The target is a DUF4303 domain-containing protein from Cronobacter.

Target sequence: IPPFDFCSFNEKLKDIIKEIFAETIKKHADETINSFVLYTTDEVSFIATAFNTKEHFERLAKNNNEDEFYKYSTANWKYEGTEDKNCNEIFILSEQLEEYSALLLTDASLRTFRNKLIDNCALVLEELKQENFFKDHCKNTVTLMVNLAQDDLPTAKYKKLIQQLN

Starting minibinder sequence: MQIYRIKSPIIQILYYKVAYLLERYGTEEQRARFEAEMDRIEALVDNGDFTEEDREELEAFLAELLAELEANAEAR

Structure prediction before any mutation:
């Protein structure tokens, strides 16, 4: 099986993130967007985005004061950038991921592909950060994350990515 | 139900959001409706009978349930 073309994928993902992030900031200018995540699934069946706001984080903290889970859980975040748009490009990328992952016949090969995708998502976010993209589009600091749906990313990897990106 | 068997990123995203919010803010009636729909779809997929119309109905169901759950979360 030929290797997946992350170079092409990353270029397209970068452009898509720029569009989604800018539109989300504009659409919700009355709120404080302070968190952004790229996420995929165990099966690598799609790639998607989500956002949290300071206001929503504070509501979650008030309602779940005993559980640190809600503070780091991207699954409960306020806005799904992918769902709010007719952004065909991210669905095309998701289709590419699904088509490739369907060729992977072992758990080990799927896990390797998933890990590579997560690392490349982090690289794309790092590149945007180095370009000052987030700083240029948002007055406040934005926490950047990469995760799996249902917060399934192993804790050690999750912490490593947080340090890398923030 | 293994939602990745439905080849639609939109449906999968809706599914995961609904599942998460259902656990936190769902009523017993909402959970029952969700389980019933997942069982119905799983049977269709298992039998090779899942159609584009079924896909559209599933998407509409998940979108409606998500809206209900978001309203529950806002009321808290």
């Amino acid at each position: 099986i030929p290797p997946f073309d992350f170079c092409s994928f990353n270029e397209k993902l970068k452009d898509i993130i720029k569009e989604i992030f800018a539109e989300t900031i504009k659409k919700h200018a009355d709120e404080t967007i302070n968190s952004f995540v790229l996420y995929t699934t165990d099966e690598v069946s799609f790639i998607a985005t989500a956002f949290n706001t300071k206001e929503h984080f504070e509501r979650l903290a008030k309602n779940n004061n005993e559980d640190e889970f809600y503070k780091y859980s991207t699954a409960n975040w306020k806005y799904e950038g992918t769902e709010d748009k007719n952004c065909n490009e991210i669905f095309i990328l998701s289709e590419q991921l699904e088509e490739y992952s369907a060729l992977l016949l072992t758990d080990a090969s799927l896990r390797t592909f998933r890990n590579k995708l997560i690392d490349n998502c982090a690289l794309v976010l790092e590149e945007l950060k180095q370009e000052n993209f987030f700083k240029d589009h948002c007055k406040n600091t934005v926490t950047l994350m990469v995760n799996l749906a249902q917060d399934d990313l192993p804790t050690a990897k999750y912490k490593k990515l947080i340090q890398q990106l923030n | 139900m293994q939602i990745y068997r439905i080849k639609s990123p939109i449906i999968q995203i809706l599914y995961y959001k609904v599942a998460y919010l259902l656990e936190r803010y769902g009523t017993e009636e909402q959970r029952a409706r969700f389980e019933a729909e997942m069982d119905r779809i799983e049977a269709l997929v298992d039998n090779g009978d899942f159609t584009e119309e079924d896909r559209e109905e599933l998407e509409a169901f998940l979108a409606e349930l998500l809206a209900e759950l978001e309203a529950n979360a806002e009321a808290r």

All structures and binding outcomes described here are computational predictions, and none has been measured.

Predicted binding after Y16N, in helix 1 of the binder, is weaker than that of the starting design. The mutation trades a large aromatic side chain for a short polar amide. Neither design can be placed reliably on the target, so contacts cannot explain the difference. The starting design remains the reference, meaning the best design so far, from which each new mutant is made.

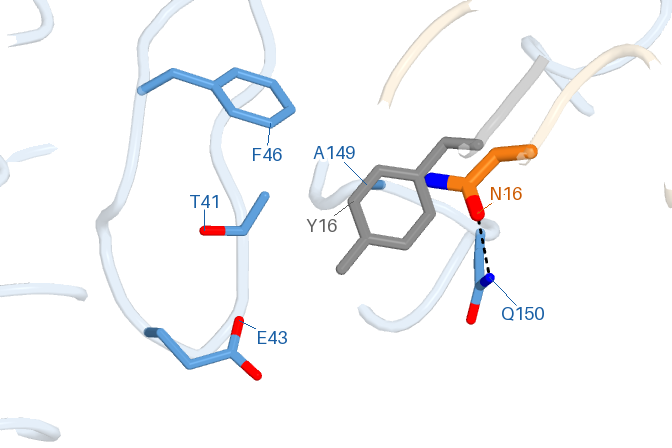
Binder mutation Y16N, with the old side chain in gray, the new one in orange, and target residues T41, E43, F46, A149 and Q150 in blue. The close-ups each come from a single predicted structure, whose polar contacts are dashed; the description keeps to bonds found in a majority of the models.

For I13M, also in helix 1, the prediction is weakened binding relative to the reference. Methionine keeps the position hydrophobic but is longer and more flexible than the branched isoleucine. The binding mode is uncertain both before and after, which leaves the cause open. I13 is retained.

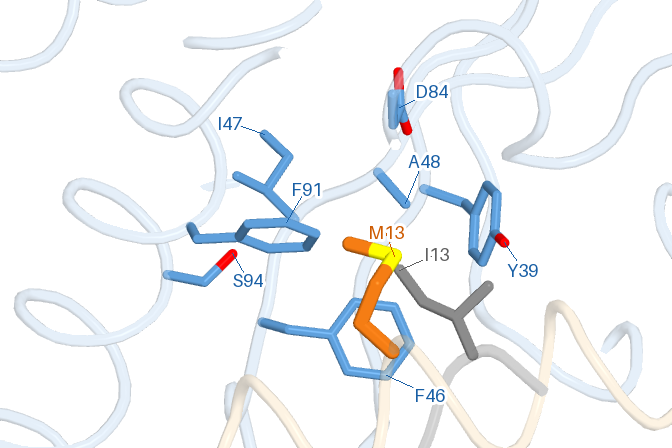
Binder mutation I13M, with target residues including F46, I47, A48 and F91.

The P9M mutant is predicted to bind far more tightly than the reference. With proline at this helix 1 position the binder has no dependable placement, whereas M9 packs against target F46, A48, I90 and F91, a hydrophobic patch assembled from a loop, a strand and a helix. The long nonpolar side chain probably anchors the binder there, and removing proline may also help the helix form. P9M is carried forward.

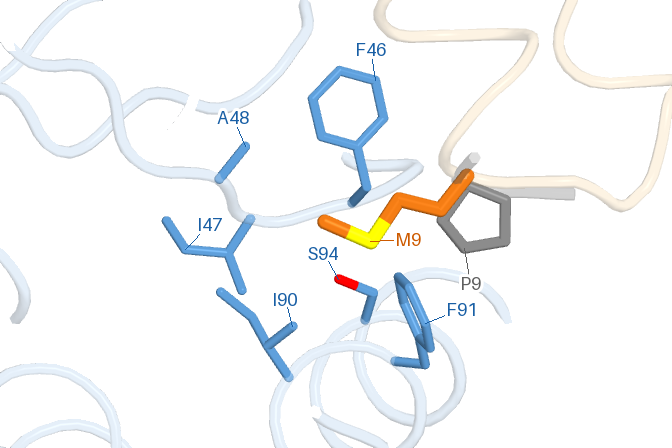
Binder mutation P9M, with target residues including F46, A48, I90 and F91.

Judged against the new reference, the K7E mutant's modelled hold on the target is far looser. Binder K7, in the loop preceding helix 1, forms a salt bridge with target E98. With glutamate in its place, the complex has no well-defined arrangement. The charge reversal presumably turns an attraction into a repulsion, and the reference keeps K7.

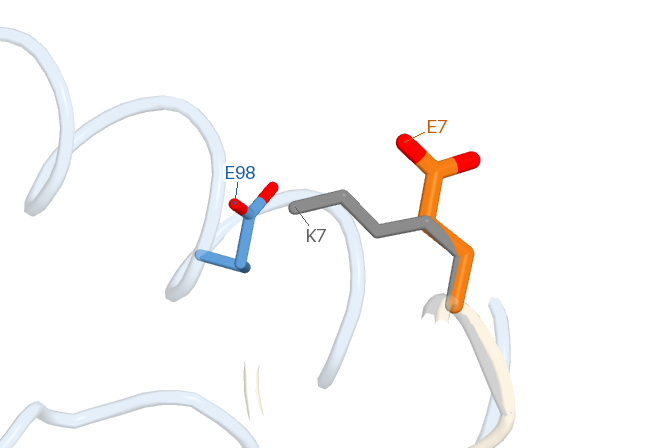
Binder mutation K7E, laid onto the earlier design's pose, with target E98.

Swapped into the reference, Y25R greatly impairs predicted binding. Binder Y25, in helix 1, hydrogen-bonds to target Y70, while the arginine mutant cannot be positioned with confidence. Arginine can donate hydrogen bonds too, but its flexible, charged chain may be a poor substitute for a rigid ring that holds a hydroxyl in place. Y25 stays.

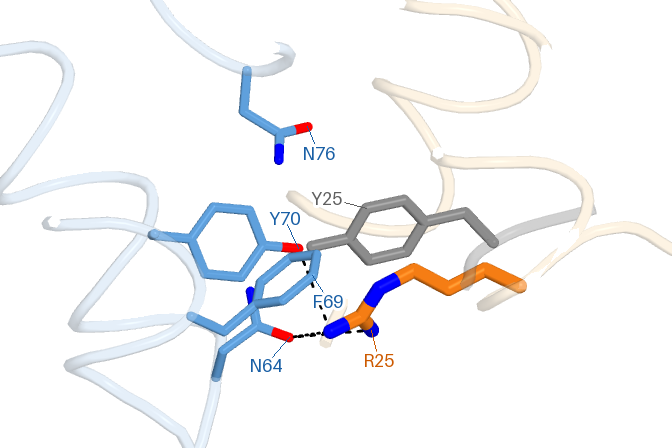
Binder mutation Y25R, with target N64, F69, Y70 and N76.

The computed verdict on A73M is beneficial. In helix 3 of the binder, A73 only grazes target L60 and N76, whereas the longer methionine packs against L60. Elsewhere, binder E74 gains a salt bridge with target K78, and binder R24 loses its bridge with target E66. Better hydrophobic contact with the helix bearing L60 is a plausible source of the gain, though the shifted charge pairs may contribute. A73M joins P9M in the reference.

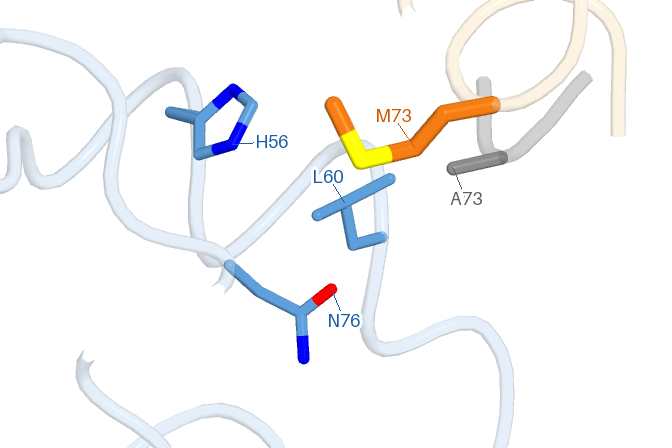
Binder mutation A73M, with target H56, L60 and N76.

Binding after R24Y is predicted to be stronger. Binder R24, in helix 1, lies against target F69 and hydrogen-bonds to target Y70. Tyrosine keeps the F69 packing without that hydrogen bond, and the salt bridge from binder E74 to target K78 also disappears. An improvement despite these losses suggests that an aromatic ring suits F69 better than a charged side chain does. R24Y is carried forward.

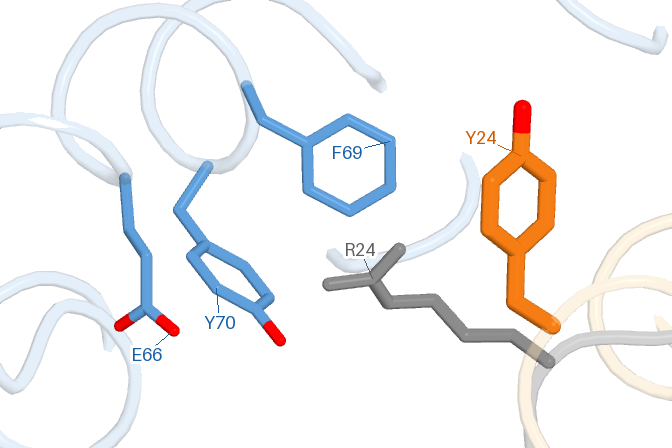
Binder mutation R24Y, with target E66, F69 and Y70.

For L21I, the prediction is greatly weakened binding relative to the reference. Binder L21, in helix 1, lightly contacts target A75 and N76, and isoleucine brushes only A75. Its neighbours change too: binder Y20 stops packing against target Q150, and binder Y25 exchanges its hydrogen bonds to target Y70 and N76 for a bond to N64. Isoleucine branches closer to the backbone, which may alter how this stretch of helix sits on the target. L21 is retained.

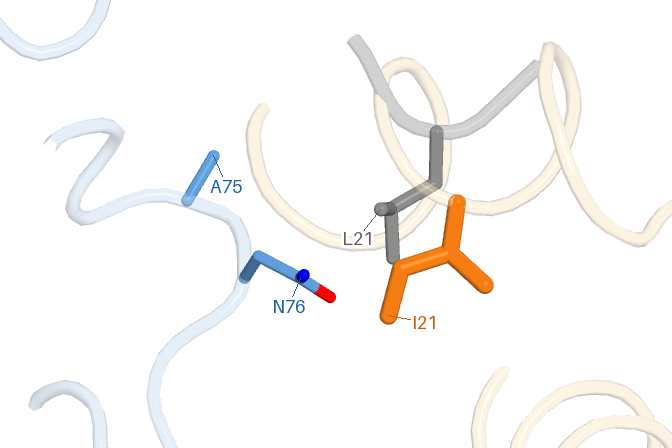
Binder mutation L21I, with target A75 and N76.

The Q12N mutant is expected to bind far more loosely than the reference. From helix 1, binder Q12 hydrogen-bonds to S45 and rests against F46, both in a target loop. Asparagine offers the same amide on a chain shorter by a methylene, yet gives no reliable binding mode. Glutamine's reach therefore appears to matter, and Q12 stays.

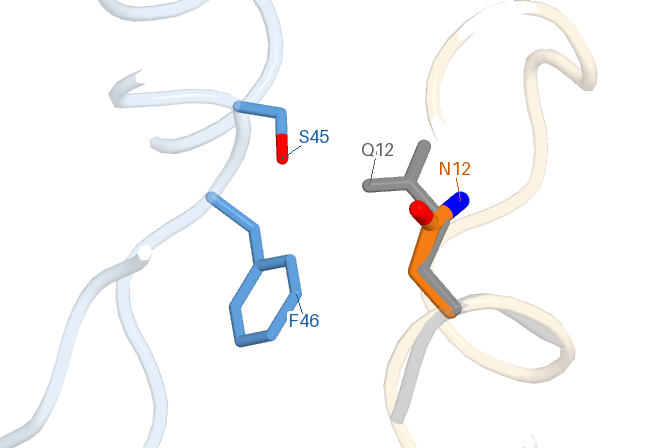
Binder mutation Q12N, laid onto the earlier design's pose, with target S45 and F46.

Compared with the reference, the I13R mutant's predicted hold on the target is far looser. Binder I13 packs against target F46, A48 and E80, and with arginine the binder's placement becomes uncertain. Although E80 could in principle pair with arginine, a long charged group probably fits poorly beside nonpolar F46 and A48. Together with I13M, this suggests a preference for a compact, branched hydrophobic residue. I13 is kept.

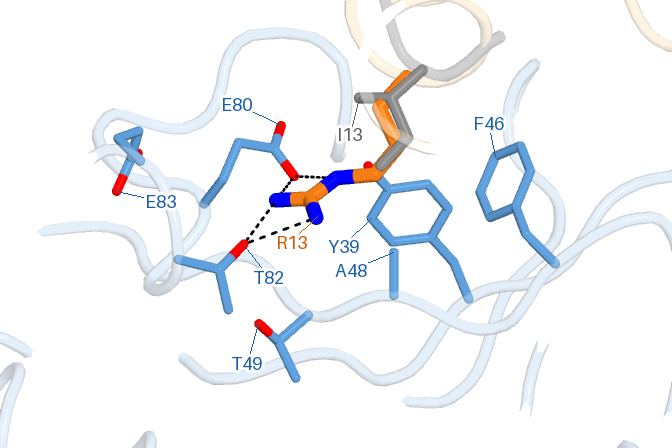
Binder mutation I13R, with target residues including F46, A48, E80 and T82.

Introduced into the reference, A19E sharply impairs modelled binding. Alanine and glutamate at this helix 1 position both make only glancing contact with target Q150. The adjacent binder residue Y20, however, loses its packing against target Q150 and D151 and its hydrogen bond to D151. A larger, negative side chain may push this part of the helix away from the acidic D151. The reference keeps A19.

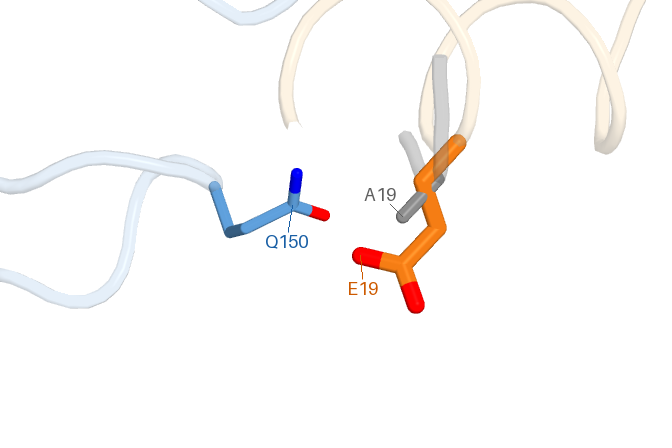
Binder mutation A19E, with target Q150.

The computed verdict on Y25N is strongly detrimental. In the current reference, binder Y25 hydrogen-bonds to target Y70 and N76, while asparagine makes no persistent contact. Binder R76 also loses its hydrogen bonds with target L60 and K62, and binder Y20 loses its bond to target D151 while gaining packing against target F69. Asparagine is probably too short, and Y25R suggests that length alone is not enough. Y25 is retained.

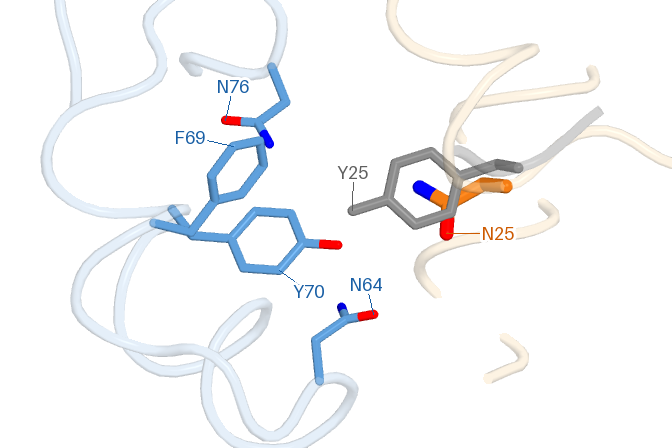
Binder mutation Y25N, with target N64, F69, Y70 and N76.

Predicted binding after Y20N is stronger. Binder Y20, in helix 1, hydrogen-bonds to target S73 and D151 and packs against A75, Q150 and D151. Asparagine keeps only the A75 packing and adds a hydrogen bond to the backbone of target A149. The smaller amide may fit more comfortably between these target loops, although the contacts alone do not make the gain obvious. Y20N is carried forward with P9M, R24Y and A73M.

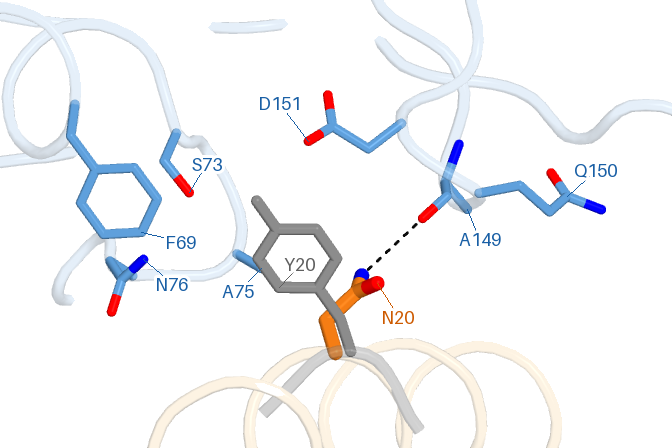
Binder mutation Y20N, with target residues including S73, A75, A149, Q150 and D151.

For K17N, the prediction is much weakened binding relative to the reference. Binder K17 extends from helix 1 to form a salt bridge with target E80 and a hydrogen bond to the backbone of target W77. The mutant has no dependable position on the target, probably because asparagine lacks both the charge and the length for these interactions. K17 stays.

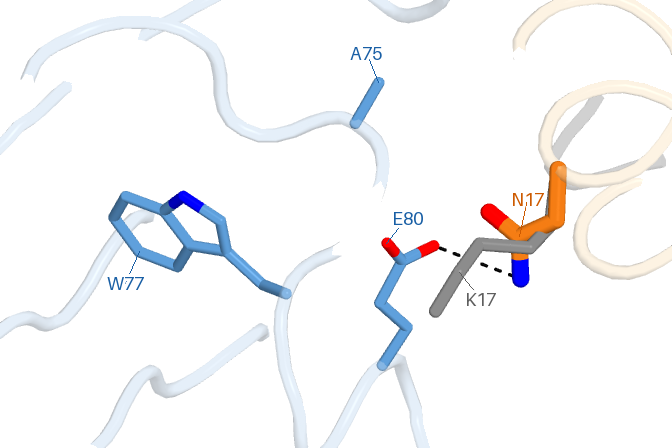
Binder mutation K17N, with target A75, W77 and E80.

The L21F mutant is expected to bind more loosely than the reference. Binder L21 now packs against target N76, whereas phenylalanine, despite its size, only skims A75 and N76. Taken with L21I, this suggests that the site depends on leucine's shape more than on hydrophobicity alone. L21 is kept.

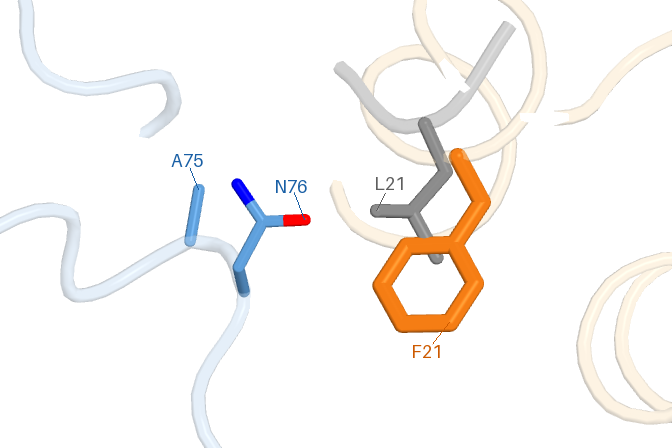
Binder mutation L21F, with target A75 and N76.

Judged against the reference, the Q12L mutant's modelled hold on the target is far looser. Leucine might preserve glutamine's packing against target F46, but its side chain cannot hydrogen-bond to target S45, and no well-defined complex emerges. The polar tip thus seems to matter along with the reach. The reference is unchanged.

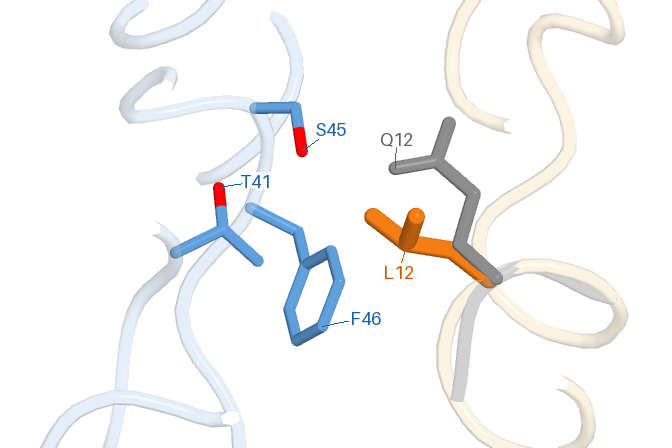
Binder mutation Q12L, laid onto the earlier design's pose, with target T41, S45 and F46.

Swapped into the reference, Q12F greatly impairs predicted binding. An aromatic ring could in principle stack with target F46, but it adds bulk and gives up the hydrogen bond to target S45, and the binder again cannot be placed reliably. All three replacements are consistent with a need for a hydrogen-bonding group at glutamine's length. Q12 is retained.

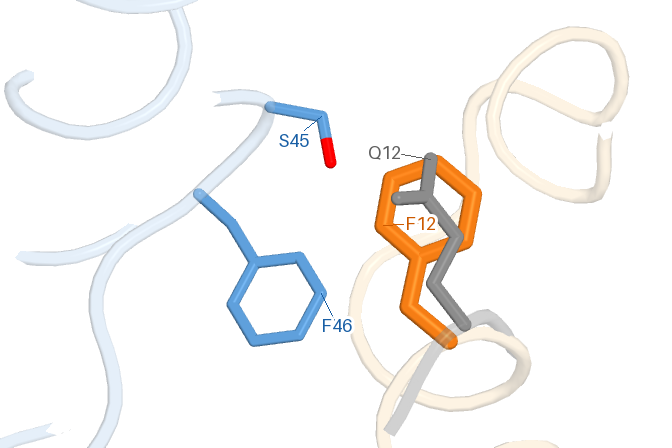
Binder mutation Q12F, with target S45 and F46.

The highest-ranked design in the series carries P9M, Y20N, R24Y and A73M. It has a confidently modelled interface and is predicted to bind far better than the starting design.

Final sequence: MQIYRIKSMIIQILYYKVANLLEYYGTEEQRARFEAEMDRIEALVDNGDFTEEDREELEAFLAELLAELEANMEAR

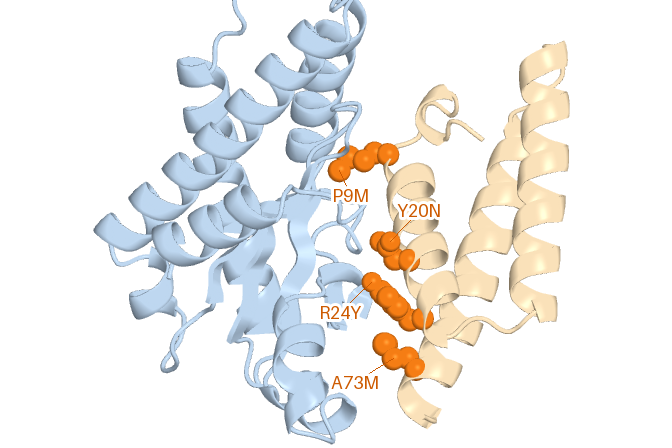
The whole final complex, with the target in pale blue, the binder in pale orange and the side chains that differ from the start as orange spheres.

Against this target, the predictions favor an interface carried mainly by binder helix 1. At one end, a long hydrophobic M9 and a branched I13 cover the patch around target F46 and A48, while Q12 reaches target S45 with its amide. Positive side chains at binder positions 7 and 17 pair with target E98 and E80, respectively. Binder Y16 lays its ring against target T41, F46, A149 and Q150 and hydrogen-bonds to E43 and Q150, which may be why asparagine ranks lower there.

Further along the binder, the predictions favor a small residue at 19, a short amide at 20 for the backbone of target A149, and leucine at 21 against target N76. Tyrosine suits both position 24, packing against target F69, and position 25, hydrogen-bonding to target Y70 and N76. Helix 3 adds methionine at 73 against target L60. Binder Y4, I10, E74 and R76 also contact the target in the final model, but their preferences are untested.

The changes to avoid, by these predictions, are proline at binder position 9, negative charge at 7 or 19, longer flexible chains at 13, and shortening K17 or replacing Y16 or Y25. Even conservative exchanges at Q12 and L21 are disfavored, apparently because side-chain length and shape matter there as well as chemical class.